# Designing a nanobody against ribosomal-protein-serine acetyltransferase

Target, ribosomal-protein-serine acetyltransferase: MTETIKVSESLELHAVAENHVKPLYQLICKNKTWLQQSLNWPQFVQSEEDTRKTVQGNVMLHQRGYAKMFMIFKEDELIGVISFNRIEPLNKTAEIGYWLDESHQGQGIISQALQALIHHYAQSGELRRFVIKCRVDNPQSNQVALRNGFILEGCLKQAEFLNDAYDDVNLYARIIDSQ

Starting nanobody binder, numbered sequentially along its chain: QVQLQESGGGLVAAGGSLRLSCAASGNTFSIFLMGWYRQAPGKERELVASIFIDGGADYADSVKGRFTISRDNAKNTVYLAMASLKPEDTAVYYCAAANEVGMFFFPDDEHSYQYWGQGTQVTVSS

The two are predicted to dock like this:
Amino acid sequence: MTETIKVSESLELHAVAENHVKPLYQLICKNKTWLQQSLNWPQFVQSEEDTRKTVQGNVMLHQRGYAKMFMIFKEDELIGVISFNRIEPLNKTAEIGYWLDESHQGQGIISQALQALIHHYAQSGELRRFVIKCRVDNPQSNQVALRNGFILEGCLKQAEFLNDAYDDVNLYARIIDSQ
Amino acid sequence: QVQLQESGGGLVAAGGSLRLSCAASGNTFSIFLMGWYRQAPGKERELVASIFIDGGADYADSVKGRFTISRDNAKNTVYLAMASLKPEDTAVYYCAAANEVGMFFFPDDEHSYQYWGQGTQVTVSS
């Protein structure tokens, strides 16, 4: 049975599964040029088999609790991904990553998915500190963090290598206590 | 900030055994996955075996049943016990470690590993 998190009447988060390989690959290909402007990994996705390896690896990580990867569904359409890219169980801390289909931008979807994800894991008591890292020069990503109640904790100098350059990264966190 | 040091390589006759060790030092308590890769002359680097911090292990098909990966968390050391060695196992063996996953992590993808050792030569003579 696939783990799901209800976000709204039209949005759900579905835990990564084998049947996501083809639609995820197609969505990545549709958005590849746009995603490469701010992400390093799209250049490595050159076939459906690359996406299969990613899906299979993330299924394993999800089961073992080292990461959690969710597909964002609007109705029955896969439109993006939101994940805990790194989980520190003893610190009840997780680092969040996400991306959304370009044609679905500007509808508040990431904010809704983010709130549903973090509250789901905070209410269970499994996690309490959520981290988003954003390149300083990506205003849209920084605004997502700020709009969703994340607090800037610092700037990590030259912390990300992308497009042959090292760039500064803002570190945002949100703490949610259960009860 | 993690350093990996391999040892235990050498020359061995076909059918023989070797045990490789990889000691991790530095800020190691966040490492959740360690593994062994190998690269034969003129070939791409390939996964041999990997082991999660909880002991879950995975193996390349070409070594299943002959190689065993194990982990001593107290020593921050991973081992590769190699038995029934064949000349085709001749390669430089690299230790690798991951302390971070991205949305596109997979143990068989060398881009998933942040730290790499210098390598140790294993030569299997016929």

Every structure and change in binding here comes from computation, not measurement.

## D54I

The binder's D54, in CDR2, forms a salt bridge with R64 on a target helix. True or false: compared with the starting design, D54I changes binding very little.

Result: False; predicted binding deteriorates. The mutant has no reliable modelled pose. Isoleucine offers neither charge nor side-chain hydrogen bonds, so it probably makes a poor partner for arginine. The starting design remains the incumbent, the best so far.

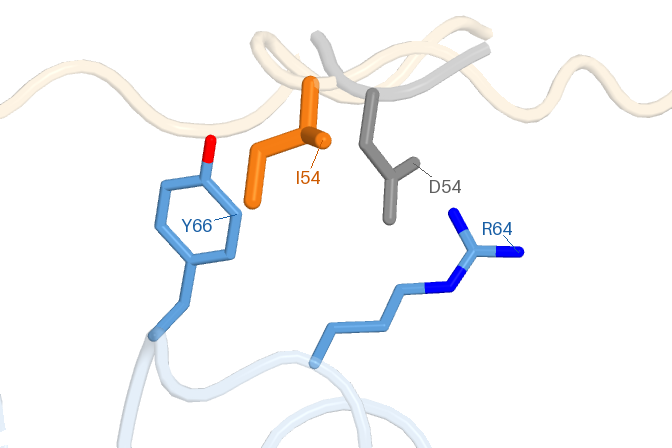
D54I beside target R64 and Y66, with the old side chain gray, the new one orange and target residues blue. Each close-up shows one of several predicted models, with close polar atoms joined by dashes; the text goes by what most predictions agree on, which may be fewer bonds.

## D54S

The same aspartate, paired with target R64, now becomes a small, neutral serine. Is the effect of D54S increased, decreased or unchanged binding?

Result: Probably decreased, by prediction. Again the model finds no convincing placement. Serine can form hydrogen bonds, but a lone hydroxyl may be too little to replace the salt bridge. D54 stays.

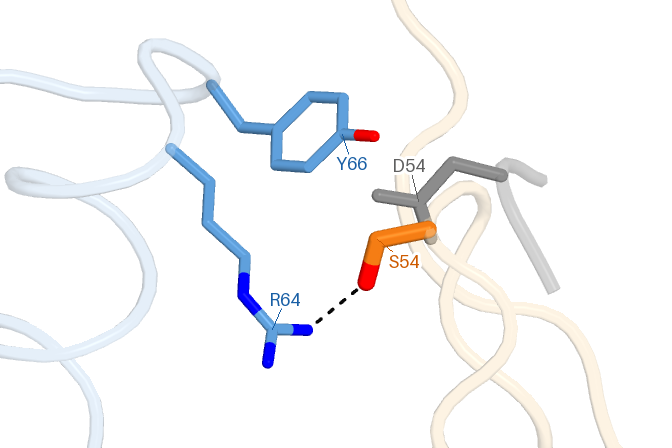
D54S with target R64 and Y66.

## F104Q

In the binder's CDR3, F104 rests against the target's W41. Is F104Q a good idea or a bad one?

Result: Neither, really; predicted binding holds steady. Q104 touches target W41, F44 and V45, and the pose shifts. Binder F29, F32 and M103 gain contacts with target E88, L61 and W41 respectively, while M103 loses its backbone hydrogen bond to target N58. Gains and losses may cancel, and the substitution is not kept.

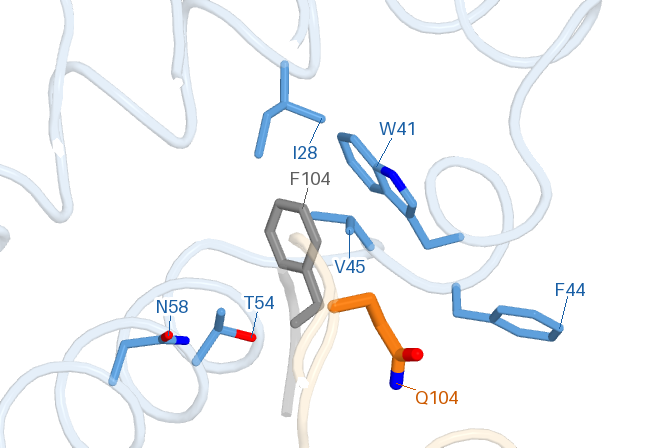
F104Q among target residues including W41, F44 and V45.

## H111R

The binder's H111, further along CDR3, makes no consistent contact with the target. Does H111R help, hurt or make no difference?

Result: It helps, in the prediction. R111 lies against F44 on a target helix. Elsewhere, the backbones of binder S30 and F104 gain hydrogen bonds to target R86 and T54 respectively, and binder F105 meets target W41. Arginine's long chain and flat, charged tip suit an aromatic face, which may help seat the loop. This mutant becomes the incumbent.

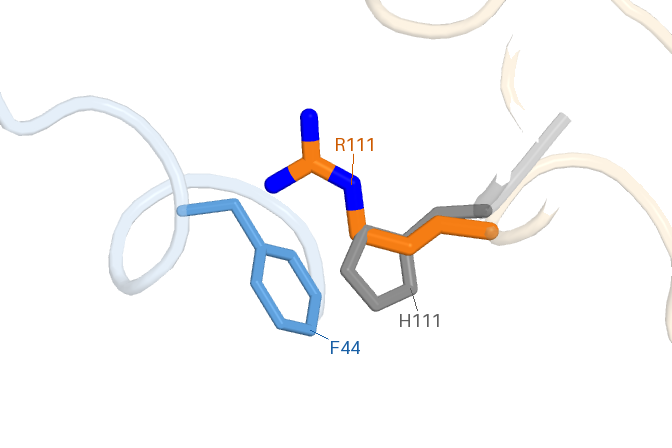
H111R with target F44.

## R111Q

The binder's R111 now leans on target F44. True or false: swapping it for glutamine, R111Q, leaves binding much like the incumbent's.

Result: False; modelled binding weakens, and no dependable pose emerges. Glutamine is polar but shorter and uncharged. Since histidine also does less well here, arginine's reach, its charge or both seem to matter. R111 is retained.

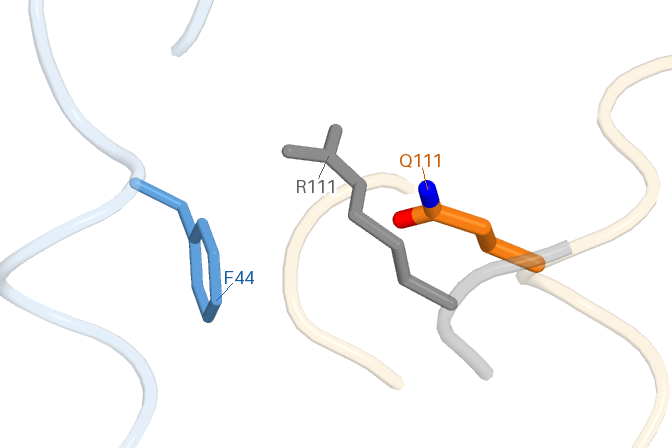
R111Q with target F44.

## D54R

In the incumbent, binder D54 touches and hydrogen-bonds to Y66 in a target loop. D54R reverses its charge. Would you classify binding as increased, decreased or unchanged?

Result: Essentially unchanged, as computed. R54 hydrogen-bonds to the backbone of target R64, rests on Y66 and bonds to that tyrosine through its own backbone. The pose shifts, with CDR1 giving up contacts to target R86 and gaining others to E88 and L61.

Negative charge is apparently dispensable in this background. Arginine may find polar partners that isoleucine and serine cannot, though those were tried before H111R. The incumbent keeps D54.

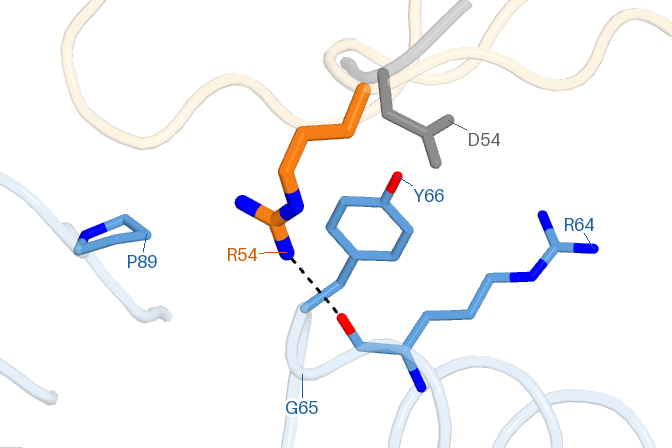
D54R near target R64, G65 and Y66, with the old binder laid onto the new pose.

## F52W

The binder's F52, in CDR2, sits against target L61 and Y66. Is the bigger ring of F52W a good idea or a bad one?

Result: Neither; expected binding stays about level. In a shifted pose, W52 contacts target M60 and L61, and binder I53 picks up Y66. Among other exchanges, binder D54 loses its hydrogen bond to Y66 and CDR1 loses contacts with target R86. The extra bulk seems to rearrange the packing without improving it, and F52 stays.

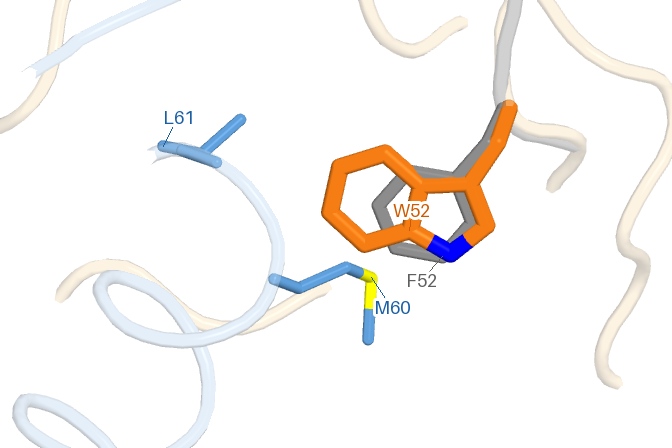
F52W beside target M60 and L61, with the old binder superposed on the new pose.

## F32V

In CDR1, the binder's F32 nestles against the target's loop residue Y66 and strand residues R86 and I87. How would you rate F32V: helpful, harmful or neutral?

Result: Very harmful to predicted binding. The mutant cannot be placed on the target with confidence. Valine is hydrophobic too, but probably too short to span loop and strand as the ring does. The substitution is dropped.

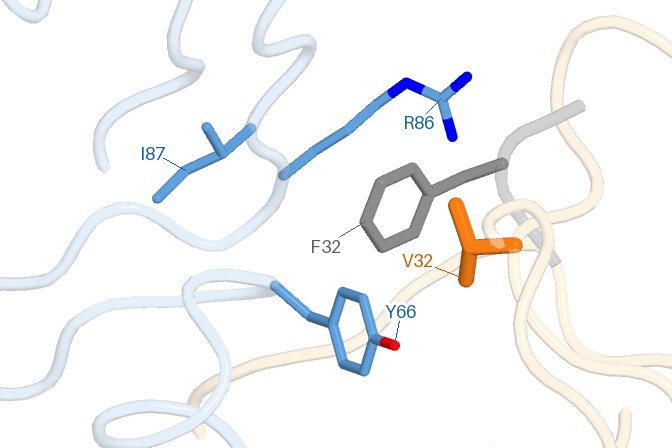
F32V with target Y66, R86 and I87.

## E100D

The binder's E100, in CDR3, touches target N85 and lies near another negative charge, target E95. True or false: shortening it through E100D changes binding very little.

Result: True, according to the prediction. D100 loses the contact with N85 and remains near E95. That contact probably contributes little, and since both side chains are acidic, the mutant does not test whether removing the charge would help. E100 stays.

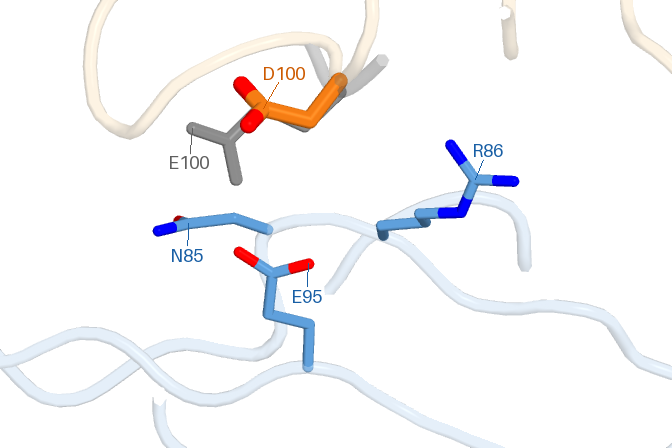
E100D with target N85, R86 and E95.

## F105I

The binder's F105, in CDR3, packs against the target's aromatic pair W41 and F44. Does F105I increase binding, decrease it or leave it unchanged?

Result: Predicted binding decreases. I105 keeps no stable hold on the target. Further away, binder D54 loses its contacts with target Y66, and binder N99 loses a backbone hydrogen bond to target R86. A shorter, branched side chain probably cannot replace the broad ring, and the loosening appears to spread. F105 is kept.

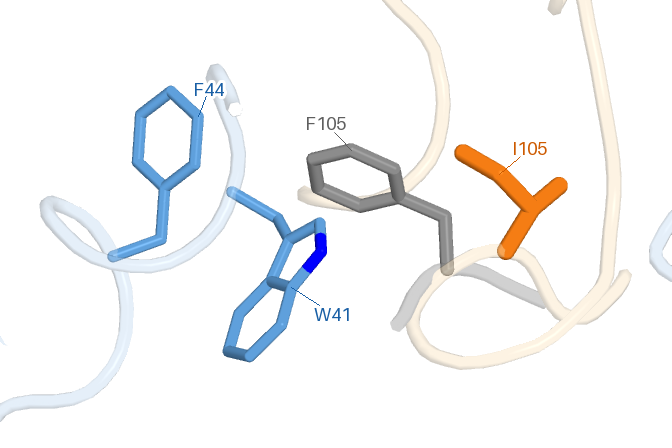
F105I with target W41 and F44.

## F32D

Back in CDR1, binder F32 contacts target Y66, I87 and the positively charged R86. Is an aspartate here, F32D, a good idea or a bad one?

Result: A bad idea; computed binding drops sharply, and no credible pose is found. Aspartate could in principle pair with arginine, but it gives up the ring's packing surface. Together with valine, it suggests that this position needs a large hydrophobic side chain. F32 stays.

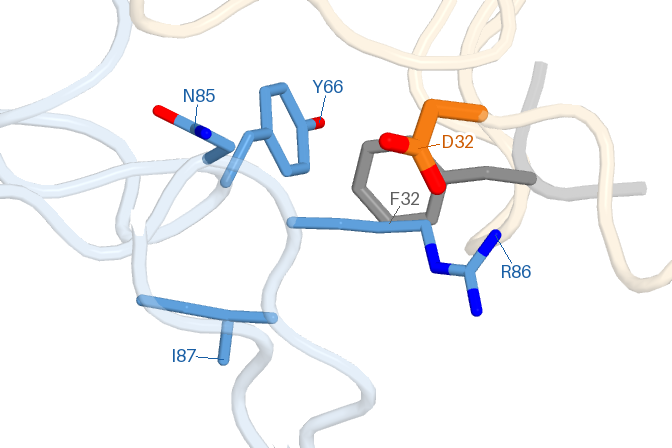
F32D with target Y66, N85, R86 and I87.

## V101A

The binder's V101, in CDR3, touches target L61 with its side chain and forms a backbone-to-backbone hydrogen bond with N85 on a target strand. Is V101A helpful, harmful or neutral?

Result: Helpful; predicted affinity rises. A101 keeps the backbone bond and gives up L61. The pose shifts, bringing binder F32 onto target L61, F29 onto L90 and F52 onto M60. Meanwhile binder S30 and F32 lose their contacts with target R86, and D54 loses its hydrogen bond to Y66.

The smaller side chain may let the loop settle more comfortably, although similar shifts bring no gain in earlier mutants, so the contacts are an incomplete explanation. The new incumbent carries H111R and V101A.

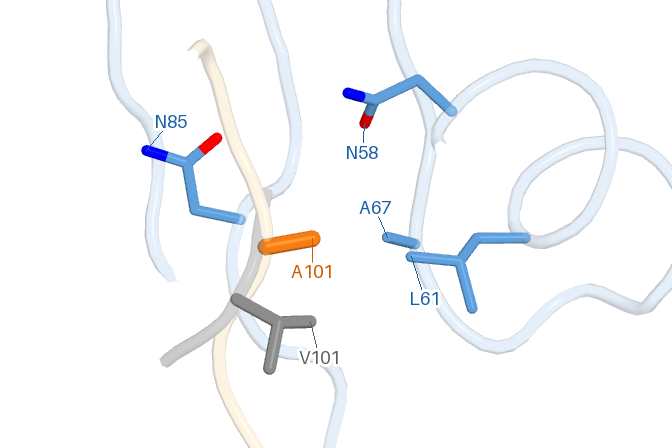
V101A with target N58, L61, A67 and N85.

## F104Y

In this incumbent, binder F104 rests on target F44. True or false: adding a hydroxyl to the ring, F104Y, makes little difference to binding.

Result: True; modelled binding is about the same. Y104 touches both W41 and F44 of the target. Since glutamine is also tolerated in the starting design, this position seems undemanding about polarity. The incumbent keeps F104.

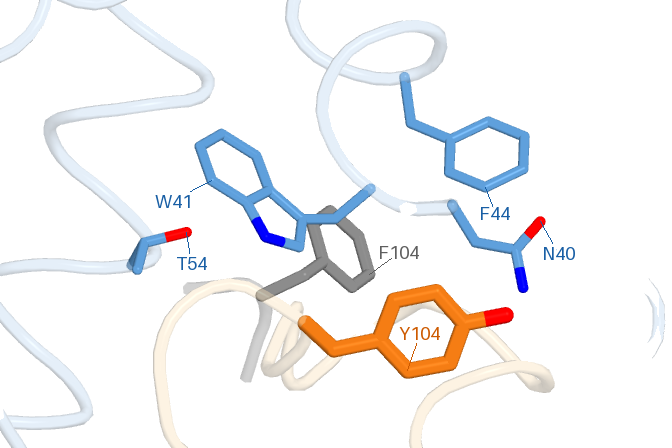
F104Y with target N40, W41, F44 and T54.

## S30G

The binder's S30, in CDR1, only grazes target R86, I87 and E88. S30G removes its side chain. Is binding increased, decreased or unchanged?

Result: Predicted binding is effectively unchanged. G30 just brushes target I87. The serine side chain probably adds little in this pose, but nothing is gained by removing it, and it stays.

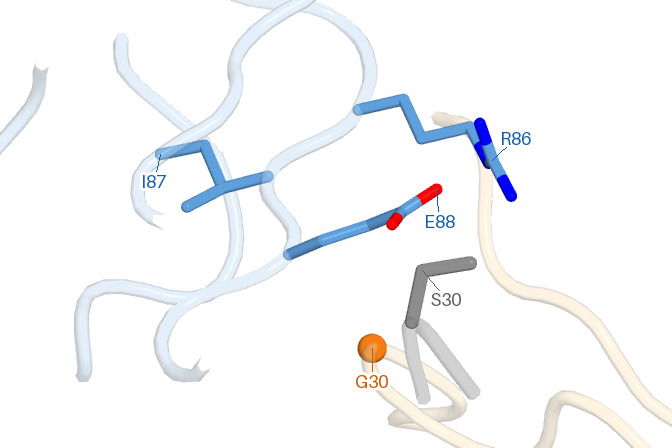
S30G with target R86, I87 and E88.

## M103Q

The binder's M103, in CDR3, contacts target W41 and V81, and its backbone hydrogen-bonds to target T54. Is the more polar M103Q a good idea or a bad one?

Result: Neither; computed binding barely moves. Q103 fits among target W41, M69, V81 and W99 and hydrogen-bonds to S83, while the backbone bond to T54 now comes from binder F105. The new side-chain hydrogen bond may only repay the cost of taking an amide out of water and into hydrophobic surroundings. M103 remains.

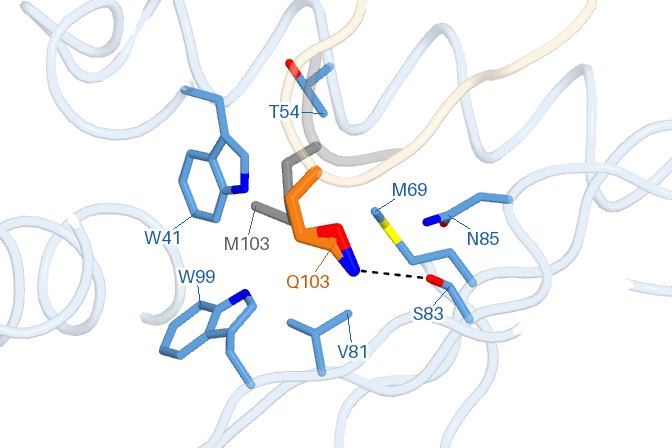
M103Q among target residues including W41, M69, V81, S83 and W99.

## D58N

The binder's D58, in CDR2, has no lasting contact with the target. D58N removes its charge. Does that help, hurt or count as neutral?

Result: Neutral, in the prediction. The new asparagine makes no persistent contact either, so the position is probably too far from the target to matter. The substitution is not carried forward.

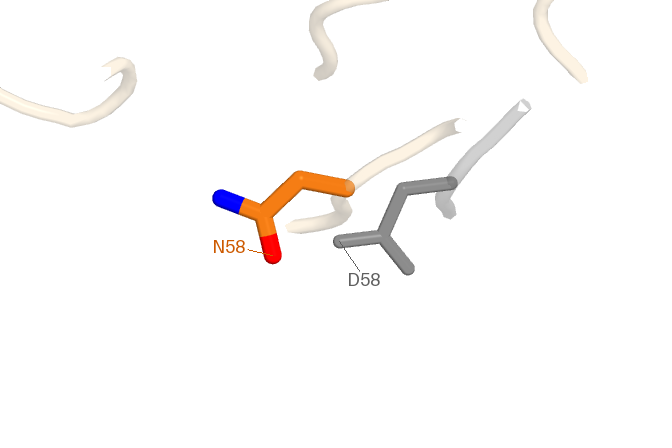
D58N, with no target residue close enough to be drawn.

## F52L

The binder's F52 now lies against M60 on a target helix. True or false: relative to the incumbent, F52L changes binding very little.

Result: False; predicted binding improves. L52 keeps the contact with M60, neighboring binder I53 joins it there, and binder F29 reaches target P89. A compact hydrophobic side chain may let CDR2 sit more snugly against the helix. That fits the lack of gain from tryptophan, though it was tried before V101A. This mutant becomes the incumbent.

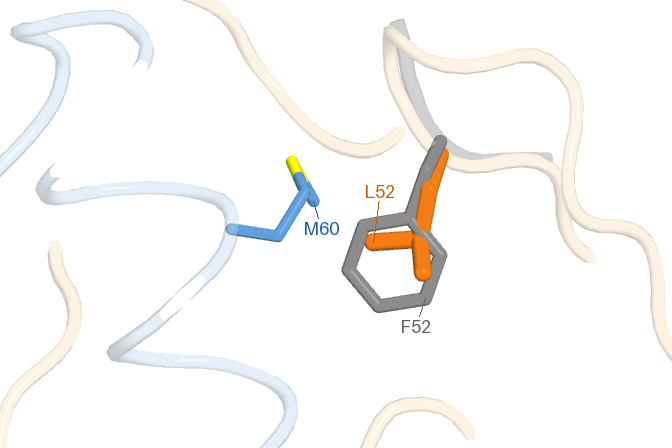
F52L beside target M60, with the old binder laid onto the new pose.

## The final design

The best design combines H111R, V101A and F52L. It is predicted to bind far better than the starting nanobody, and its interface is modelled with confidence.

Final sequence: QVQLQESGGGLVAAGGSLRLSCAASGNTFSIFLMGWYRQAPGKERELVASILIDGGADYADSVKGRFTISRDNAKNTVYLAMASLKPEDTAVYYCAAANEAGMFFFPDDERSYQYWGQGTQVTVSS

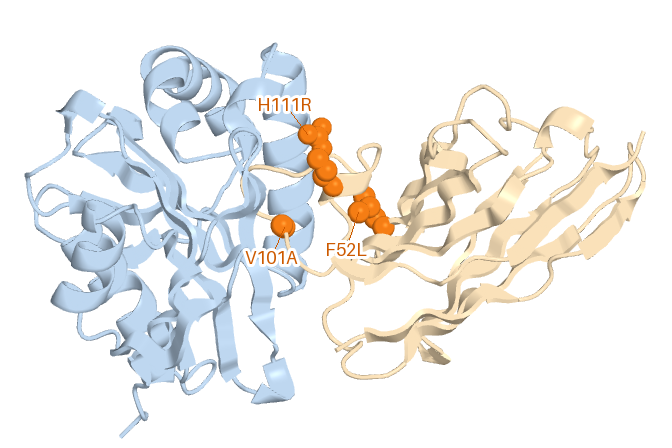
The whole final complex, with the target pale blue, the binder pale orange and the side chains that differ from the start as orange spheres.

## What this target wants from a binder

The predictions favor large rings at binder positions 32 and 105. In the final model, F32 rests on target L61 and Y66, and F105 on target G57 and L61. They also favor arginine at 111, against target F44.

Elsewhere, less bulk is preferred: leucine at binder position 52, against target M60, and alanine at 101, whose backbone bonds to target N85. Binder F29 adds packing against target E88, P89 and L90, though it is never varied. Binder M103 sits among target I28, W41, V81 and W99, where glutamine does about as well. Positions 30, 58, 100 and 104 of the binder also tolerate the substitutions tried, without predicted gain.

The predictions argue against valine or aspartate at binder position 32, isoleucine at 105, and glutamine or histidine at 111. At 54 they accept aspartate or arginine but disfavor isoleucine and probably serine, at least in the starting design. They also caution against judging a substitution by its own contacts alone, since V101A gives one up and still improves predicted binding.